# Side-chain swaps in a minibinder against a rhodanese domain

The target is a rhodanese domain-containing protein from *Fistulifera solaris*.

Target sequence: MMTTRTIQEDAILATPEEIRTLLAKDNTVILDVRGPEEILETGYLKTKRPSEKRPHRWIQLACTRTEASLLELTMDSLFDTKDQPILIHCKSGKRASLAKRVLEKAGYTNVWNAGGWNDVEPFVVKE

Starting binder: MTLKELIEFIEKNYPDAEEQIKFLRKNADKIKEFNLKDGAELIMVIEIKAKSGRRLAAIIEGKDGKVKARYKIL

Predicted structure:
């Protein structure tokens, strides 16, 4: 079984400092690749843009560790530019790894795997 | 279109996507409330996958205090 080891080796995560830097940019998009049921249960990564009080743009779009075809087929209509910062997370980080590779193969140049909810939760804005 | 109109469209045109229709019917109010949170631009992209193999992306966007829905045939 090559997939488990390959996915684990490919799960290079953004550091907390890198996440902070990305969230300091107004045009960063947060891509949550968990399923819609997970979102309704837990909520989302609410953040605060530096120049506005609104959160960063946020997209839920389910991927698995091995399937990201929904992303492949819809990404052209979801993002503004190929160099726009995209911060991806899921529950544990593994689904985000495939999503990052798919976007990179499609020419997106500024894509970051932030890991799972435990990795991004410190950045949630409370109120 | 509204989220309700999108759900009705899916029920009529993708009737064999039973799990996703059930999810949407059960959770329509919660999805609407979620997409209105925080004055944020929140987008949910939900795959509708019929047993026939036909696929649709249901795209539900909250922005400026309003919820809009659209779809993309996959």
């Amino acid at each position: 079984m090559m997939t488990t080891r390959t996915i684990q080796e490919d799960a290079i995560l953004a550091t907390p400092e890198e996440i902070r830097t990305l969230l300091a940019k107004d045009n960063t998009v947060i891509l949550d690749v968990r399923g819609p049921e997970e979102i309704l249960e837990t909520g989302y990564l609410k953040t605060k843009r530096p120049s506005e009080k609104r959160p960063h743009r946020w997209i839920q779009l389910a991927c698995t560790r091995t399937e990201a075809s929904l992303l492949e087929l819809t990404m052209d209509s979801l993002f503004d530019t190929k160099d726009q910062p995209i911060l991806i997370h899921c529950k544990s980080g593994k689904r985000a790894s495939l999503a990052k590779r798919v976007l990179e193969k499609a020419g997106y140049t500024n894509v970051w795997n932030a890991g799972g909810w435990n990795d991004v939760e410190p950045f949630v804005v409370k109120e | 279109m509204t989220l309700k109109e999108l759900i009705e469209f899916i029920e009529k045109n993708y009737p064999d996507a039973e799990e996703q229709i059930k999810f949407l019917r059960k959770n329509a109010d919660k999805i609407k409330e979620f997409n209105l949170k925080d004055g944020a631009e929140l987008i949910m992209v939900i795959e509708i996958k019929a047993k026939s193999g036909r696929r649709l992306a249901a795209i539900i966007e909250g922005k400026d205090g309003k919820v809009k829905a659209r779809y993309k045939i996959l």

All structures and outcomes here are model predictions, so experiments might tell a different story.

## The flanks of the binding site

The first variant makes two binder swaps, p.Ala40Tyr and p.Arg55Trp. Ala40 rests against target Pro55, and Arg55 hydrogen-bonds to target Ser69. The modelled interaction gets weaker, so the starting design remains the baseline. Tyr40 still meets the proline, while Trp55 lies against target Ser69 and Leu73 without the hydrogen bond. Aromatic bulk may be a poor substitute for that polar contact.

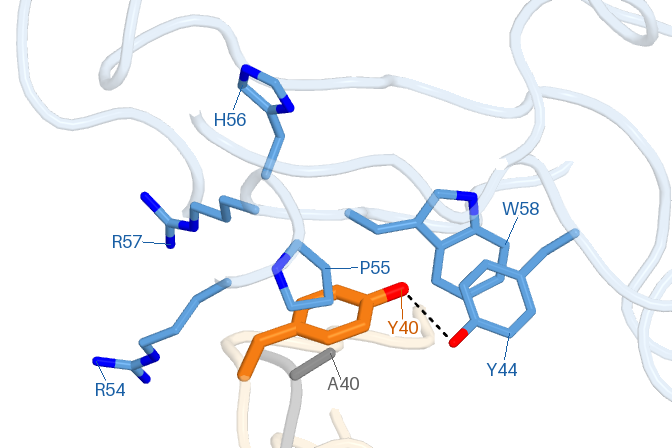
The p.Ala40Tyr swap near target Pro55 and Trp58, with the old side chain gray, the new one orange and target residues blue. Only one of the repeated predictions is pictured each time, with dashes for its possible hydrogen bonds; the description keeps to bonds found in a majority of the models.

Next come p.Lys37Pro, p.Asp38Lys, p.Glu41Gln and p.Arg55Ala. Lys37 grazes target Tyr44, Asp38 bonds to target Tyr44 and Lys46, Glu41 pairs with target Arg57, and Arg55 holds target Ser69. The predicted interaction is far weaker, and the binder cannot be placed reliably. Plausibly, proline disturbs the second helix while Lys38 repels target Lys46.

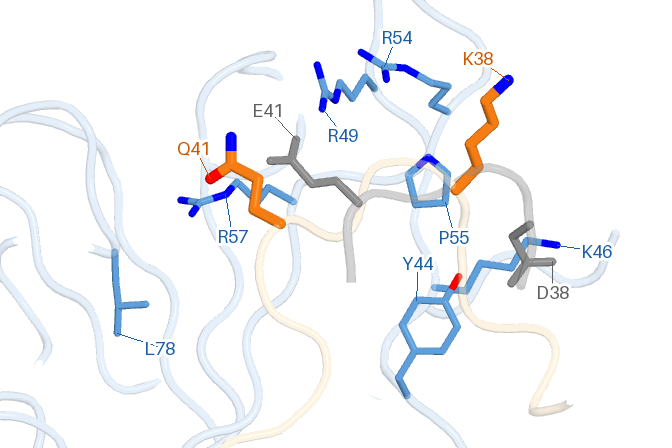
The p.Glu41Gln and p.Asp38Lys swaps, overlaid on the earlier pose, near target Tyr44, Lys46 and Arg57.

Another variant combines p.Asn27Gln, p.Lys30Arg, p.Glu41Asp and p.Lys66Glu. Asn27 contacts target Leu40, which Lys30 only brushes; Glu41 pairs with target Arg57, and Lys66 has no steady partner. The modelled interaction gets stronger, and all four swaps enter the baseline. Gln27 shifts to target Pro36, Arg30 lies against target Leu40, and Asp41 forms a salt bridge with target Arg54. Farther off, binder Arg70 and Lys72 pick up target Ser77 and Asp76. The gain may be spread across these rearrangements.

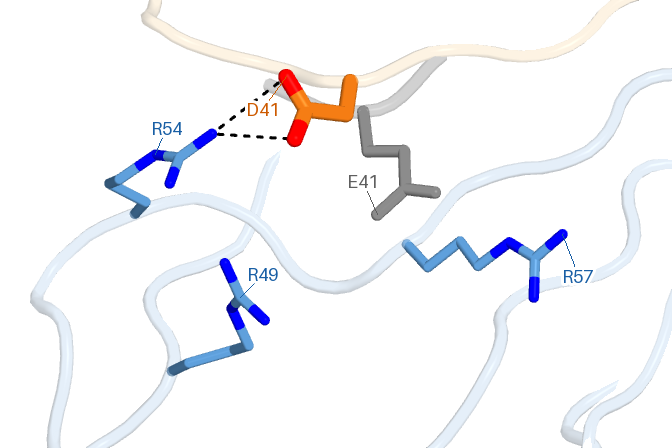
The p.Glu41Asp swap among target Arg49, Arg54 and Arg57.

The swaps p.Phe34Tyr, p.Glu47Leu, p.Ile59Ser and p.Lys72Gln follow. The first three old residues touch target Tyr44, Leu70 and, faintly, Ser77, respectively, while Lys72 bonds to target Asp76 and the Leu73 backbone. Predicted strength hardly moves, and the baseline stands. Tyr34 and Leu47 keep their partners, and Ser59 has none. Gln72 retains the backbone bond and trades the salt bridge for contact with target Thr74, suggesting that the bridge is dispensable.

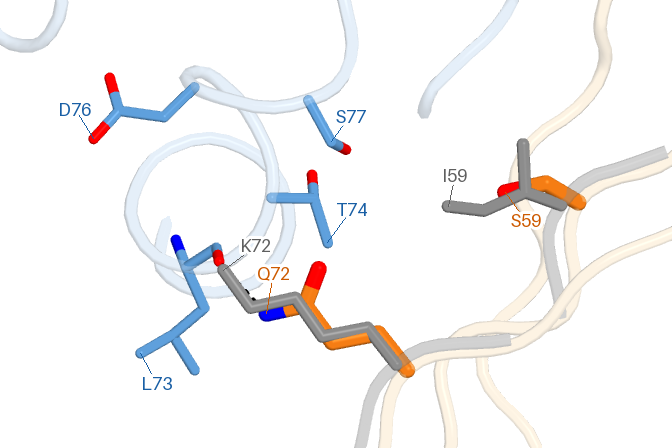
The p.Lys72Gln and p.Ile59Ser swaps beside target Leu73, Thr74, Asp76 and Ser77.

## The first strand and the loop leading into it

With p.Phe23Arg, p.Gly39Ala, p.Leu42Phe and p.Arg55Lys, the target contacts at stake are, in order, Pro36, a backbone-mediated bond to Arg54, the Tyr44 and Trp58 rings, and Ser69. The modelled interaction weakens. Arg23 and Lys55 find no steady partners, Ala39 loses the backbone bond, and Phe42 keeps only the tryptophan. Any of these losses could contribute.

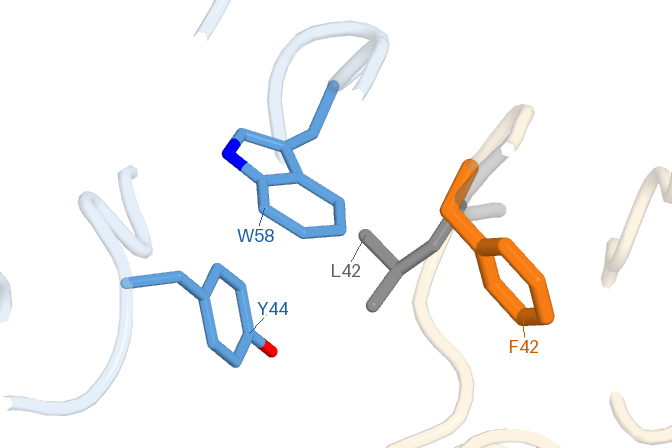
The p.Leu42Phe swap against target Tyr44 and Trp58.

The next set is p.Arg30Lys, p.Asp41Gly and p.Ile59Leu. Arg30 leans on target Leu40, Asp41 pairs with target Arg54, and binder Ile59 skims target Ser77. Here the predicted interaction becomes much weaker. All three replacements make only glancing contacts. Besides removing the salt bridge, flexible glycine may loosen the start of the binder's first strand.

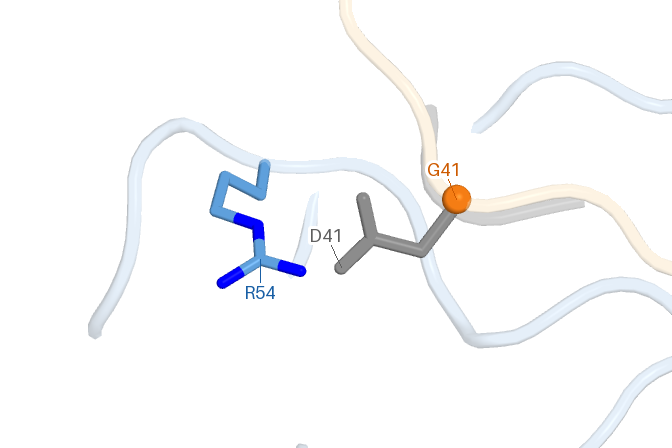
The p.Asp41Gly swap beside target Arg54.

Now p.Gln27Asp, p.Arg30Tyr, p.Gly39Trp and p.Ile43His replace residues that meet target Pro36, Leu40, Arg54 and Ile59, respectively. The result is a weaker modelled interaction. Tyr30 and Trp39 gain contacts, and His43 preserves the backbone bonds to target Trp58 and Gln60. However, binder Phe23, Asp41 and Val45 lose target Pro36, Arg54 and Leu78, so the large rings may be nudging the binder out of position.

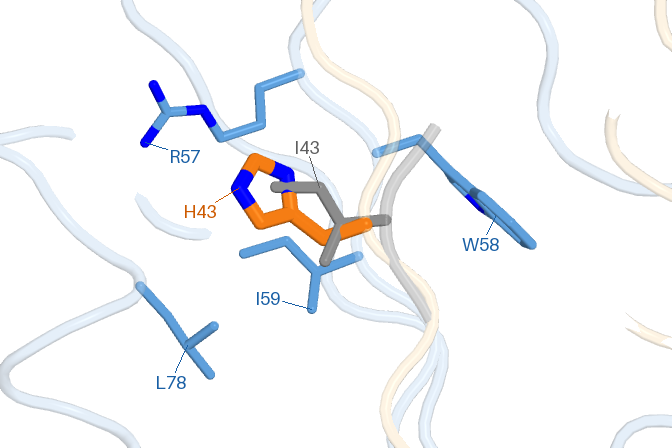
The p.Ile43His swap near target Arg57, Trp58, Ile59 and Leu78.

## The second helix and the C-terminal end

The following variant carries p.Arg30Glu, p.Arg54Lys and p.Leu74Val. Arg30 contacts target Leu40, Leu74 contacts target Leu73, and the binder's own Arg54 has no steady partner. The interaction comes out weaker in the model. Val74 keeps its contact and Lys54 remains unengaged, but Glu30 leaves the target, making it the likeliest cause.

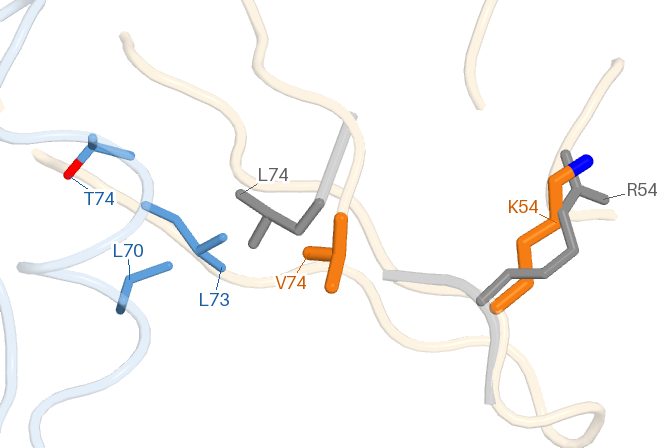
The p.Leu74Val and p.Arg54Lys swaps, with target Leu70, Leu73 and Thr74.

Then come p.Asp29Glu, p.Phe34Leu and p.Lys72Ile. Asp29 makes no lasting contact, Phe34 meets target Tyr44, and Lys72 bonds to target Leu73 and Asp76. The modelled interaction strengthens, making this the baseline. Leu34 keeps the tyrosine, and Ile72 exchanges the polar bonds for a seat against target Thr74. Binder Met44 moves from target Trp58 to Pro36 and Gln60. Isoleucine's preference for strands may help, though its effect is not isolated.

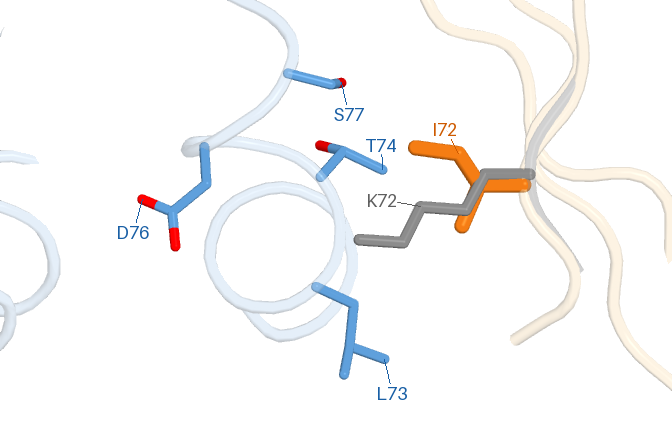
The p.Lys72Ile swap near target Leu73, Thr74 and Asp76.

The swaps p.Arg30Ala, p.Asp41Ser, p.Leu42Val and p.Arg55Gln shorten side chains that together reach target Leu40, Arg54, Tyr44, Trp58 and Ser69. Predicted binding gets weaker. Ser41 and Val42 both stay with the tryptophan, but the other four target contacts disappear from these positions. The smaller residues probably lack the reach.

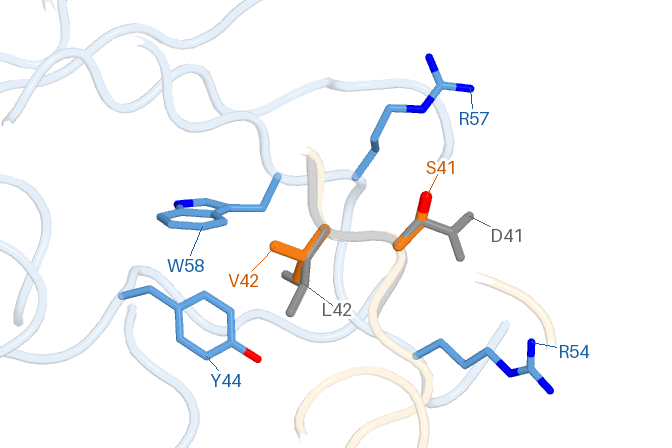
The p.Asp41Ser and p.Leu42Val swaps near target Tyr44, Arg54, Arg57 and Trp58.

In the pair p.Glu47His and p.Leu74Ser, the old residues sit against target Leu70 and Leu73, respectively. The modelled interaction is essentially unchanged, and neither swap is kept. Both contacts survive, which suggests that these positions accept quite different chemistry.

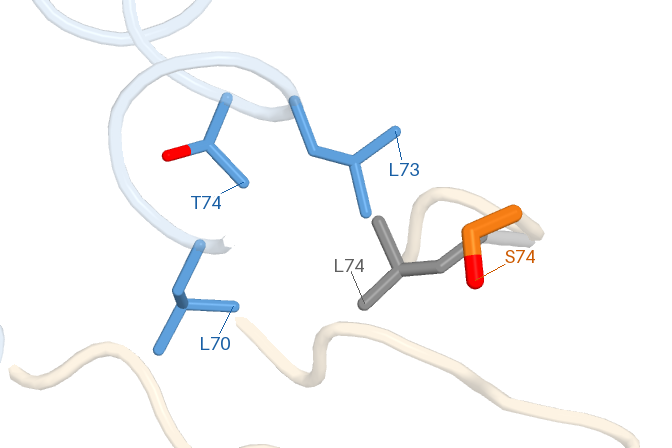
The p.Leu74Ser swap beside target Leu70, Leu73 and Thr74.

## The paired strands and their neighbours

Next are p.Phe23Glu, p.Asp41Ser and p.Leu42Ala. Phe23 covers target Pro36, Asp41 pairs with target Arg54, and Leu42 touches target Tyr44 and Trp58. Predicted strength stays level, leaving the baseline in place. Glu23 approaches the like-charged target Glu37, while Ser41 and Ala42 hold only the tryptophan. The contacts do not explain this tolerance, but it hints that losing binder Arg30 or Arg55 mattered more in the earlier Ser41 variant.

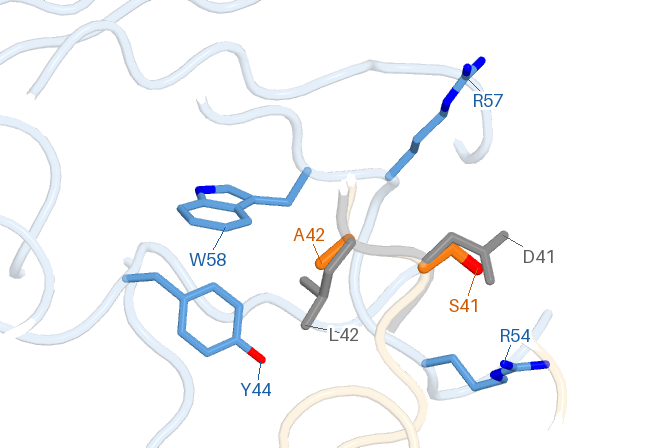
The p.Asp41Ser and p.Leu42Ala swaps near target Tyr44, Arg54, Arg57 and Trp58.

Another variant joins p.Ile43Leu with p.Arg70Gln. Ile43 lies against target Arg57 and Ile59, and Arg70 hydrogen-bonds to target Ser77. The model shows little change, and the baseline holds. Leu43 maintains the strand pairing and touches target Ile59 and Leu78, whereas Gln70 disengages. The serine contact is apparently minor or compensated.

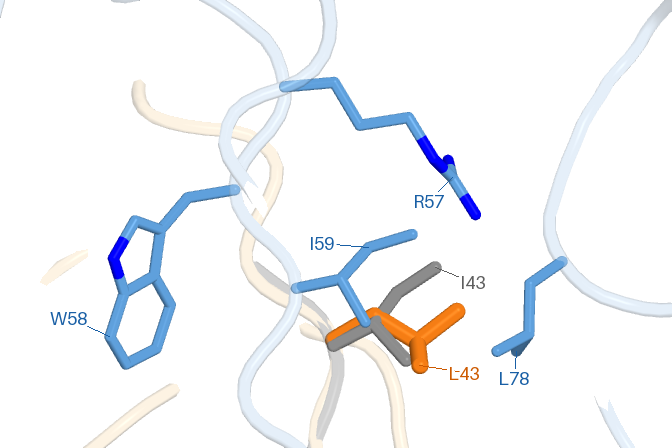
The p.Ile43Leu swap among target Arg57, Trp58, Ile59 and Leu78.

The set p.Arg30Lys, p.Val45Ile and p.Ile72Arg comes next. Arg30 meets target Leu40, Val45 nestles among target Leu61, Leu70 and Leu78, and Ile72 meets target Thr74. A weaker modelled interaction results. Ile45 keeps all of valine's partners, Lys30 loses its contact, and Arg72 bonds to target Leu73 and Asp76. Restoring that salt bridge seems insufficient to offset the lost packing.

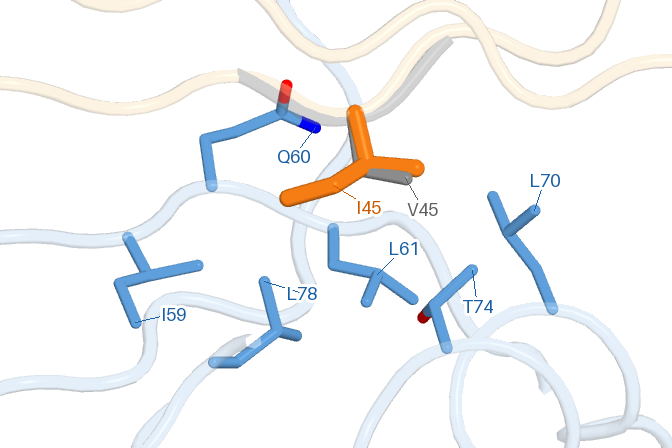
The p.Val45Ile swap among target Leu61, Leu70 and Leu78.

With p.Phe23Tyr, p.Arg30Glu and p.Ile72Thr, the original partners are target Pro36, Leu40 and Thr74. The predicted interaction weakens again. Tyr23 stays on the proline, but Glu30 and Thr72 only skim the surface. Both offer less hydrocarbon than the residues they replace, which may explain the decline.

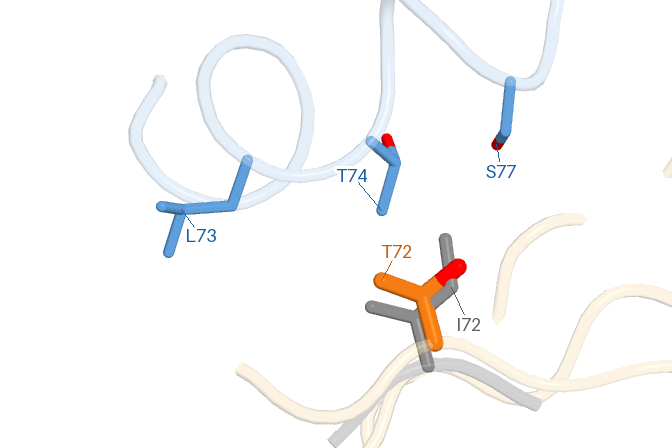
The p.Ile72Thr swap beside target Leu73, Thr74 and Ser77.

The swaps p.Ile43Val and p.Val45Ala trim residues that face target Arg57 and Ile59 and the target's leucine cluster. Modelled strength is about the same, and the variant is not carried forward. Side-chain contacts shrink to target Ile59 and Leu61, but the backbone bonds to target Trp58 and Gln60 persist. Strand pairing may matter more here than side-chain size.

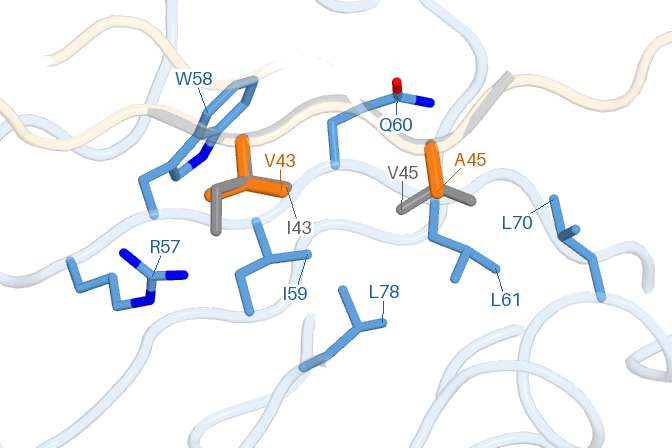
The p.Ile43Val and p.Val45Ala swaps along target Arg57 to Leu61, with Leu70 and Leu78.

Then p.Asn35Ser is combined with p.Asp41Thr. Asn35 has no steady partner, while Asp41 bonds to target Arg54 and the Trp58 backbone. The interaction gets stronger in the model, and both swaps join the baseline. Ser35 remains unengaged, Thr41 keeps the backbone bond, and binder Asp64 takes over the salt bridge. Threonine may favor the strand conformation, although Ser35 could contribute indirectly.

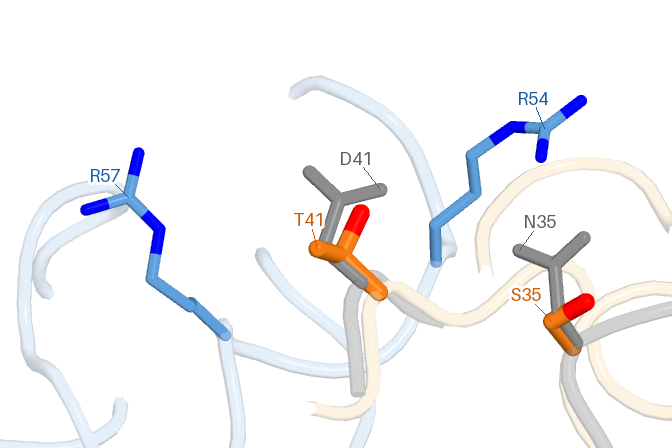
The p.Asp41Thr and p.Asn35Ser swaps, with target Arg54 and Arg57.

A further variant brings p.Lys26Glu, p.Thr41Asp and p.Ile72Gln. Lys26 lacks a lasting contact, Thr41 pairs with the target Trp58 backbone, and Ile72 touches target Thr74. The predicted interaction holds steady, as does the baseline. Both contacts remain, while Asp41 adds a salt bridge to target Arg57 and Gln72 bonds to the target Leu73 backbone. Neither threonine nor isoleucine therefore appears essential.

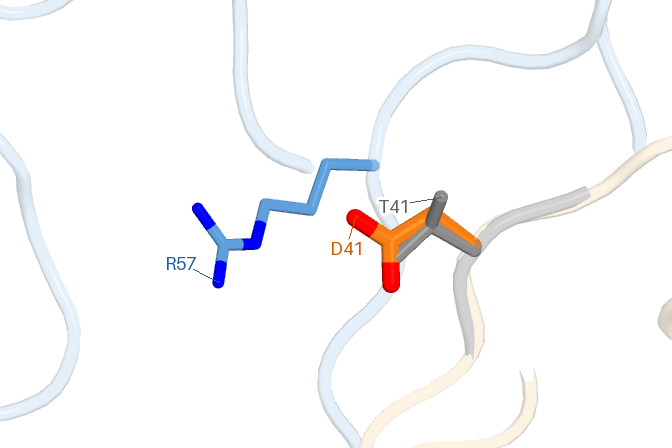
The p.Thr41Asp swap beside target Arg57.

## The whole interface

The best design carries p.Asn27Gln, p.Asp29Glu, p.Lys30Arg, p.Phe34Leu, p.Asn35Ser, p.Glu41Thr, p.Lys66Glu and p.Lys72Ile. Its modelled interaction is far stronger than the starting design's, and its interface is predicted with confidence.

Final binder: MTLKELIEFIEKNYPDAEEQIKFLRKQAERIKELSLKDGATLIMVIEIKAKSGRRLAAIIEGKDGEVKARYIIL

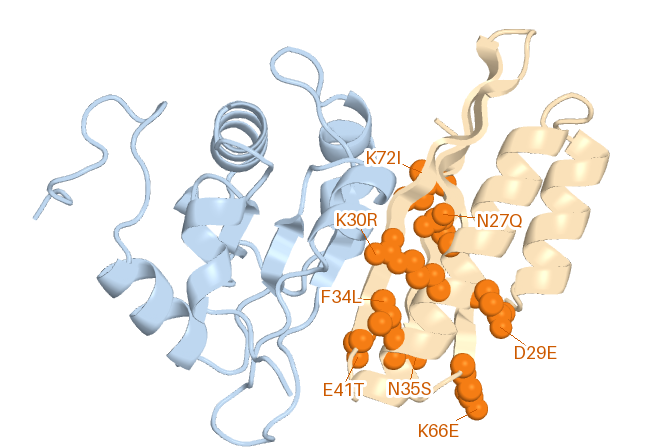
The final complex, with the target pale blue, the binder pale orange and side chains that differ from the start as orange spheres.

The predictions favor a binder strand whose backbone at positions 41, 43 and 45 pairs with target Trp58 and Gln60. Threonine or aspartate suits position 41. Aliphatic residues suit 42, 43 and 45, facing the target's aromatic rings, Ile59 and leucine cluster, with some freedom in size.

Around that strand, the favored binder has Arg30 on target Leu40, Arg55 on target Ser69, Gly39 in the loop, and Asp38 bonded to target Tyr44 and Lys46. Every variant replacing one of these has weaker predicted binding, though always alongside other swaps. Binder position 72 does well with isoleucine or glutamine reaching target Thr74, while 47 and 74 are permissive.

The predictions argue against glycine at binder position 41, proline at 37 together with lysine at 38, and bulky aromatics in the loop at 39 and 40. Extra contacts or salt bridges alone do not reliably strengthen the modelled interaction.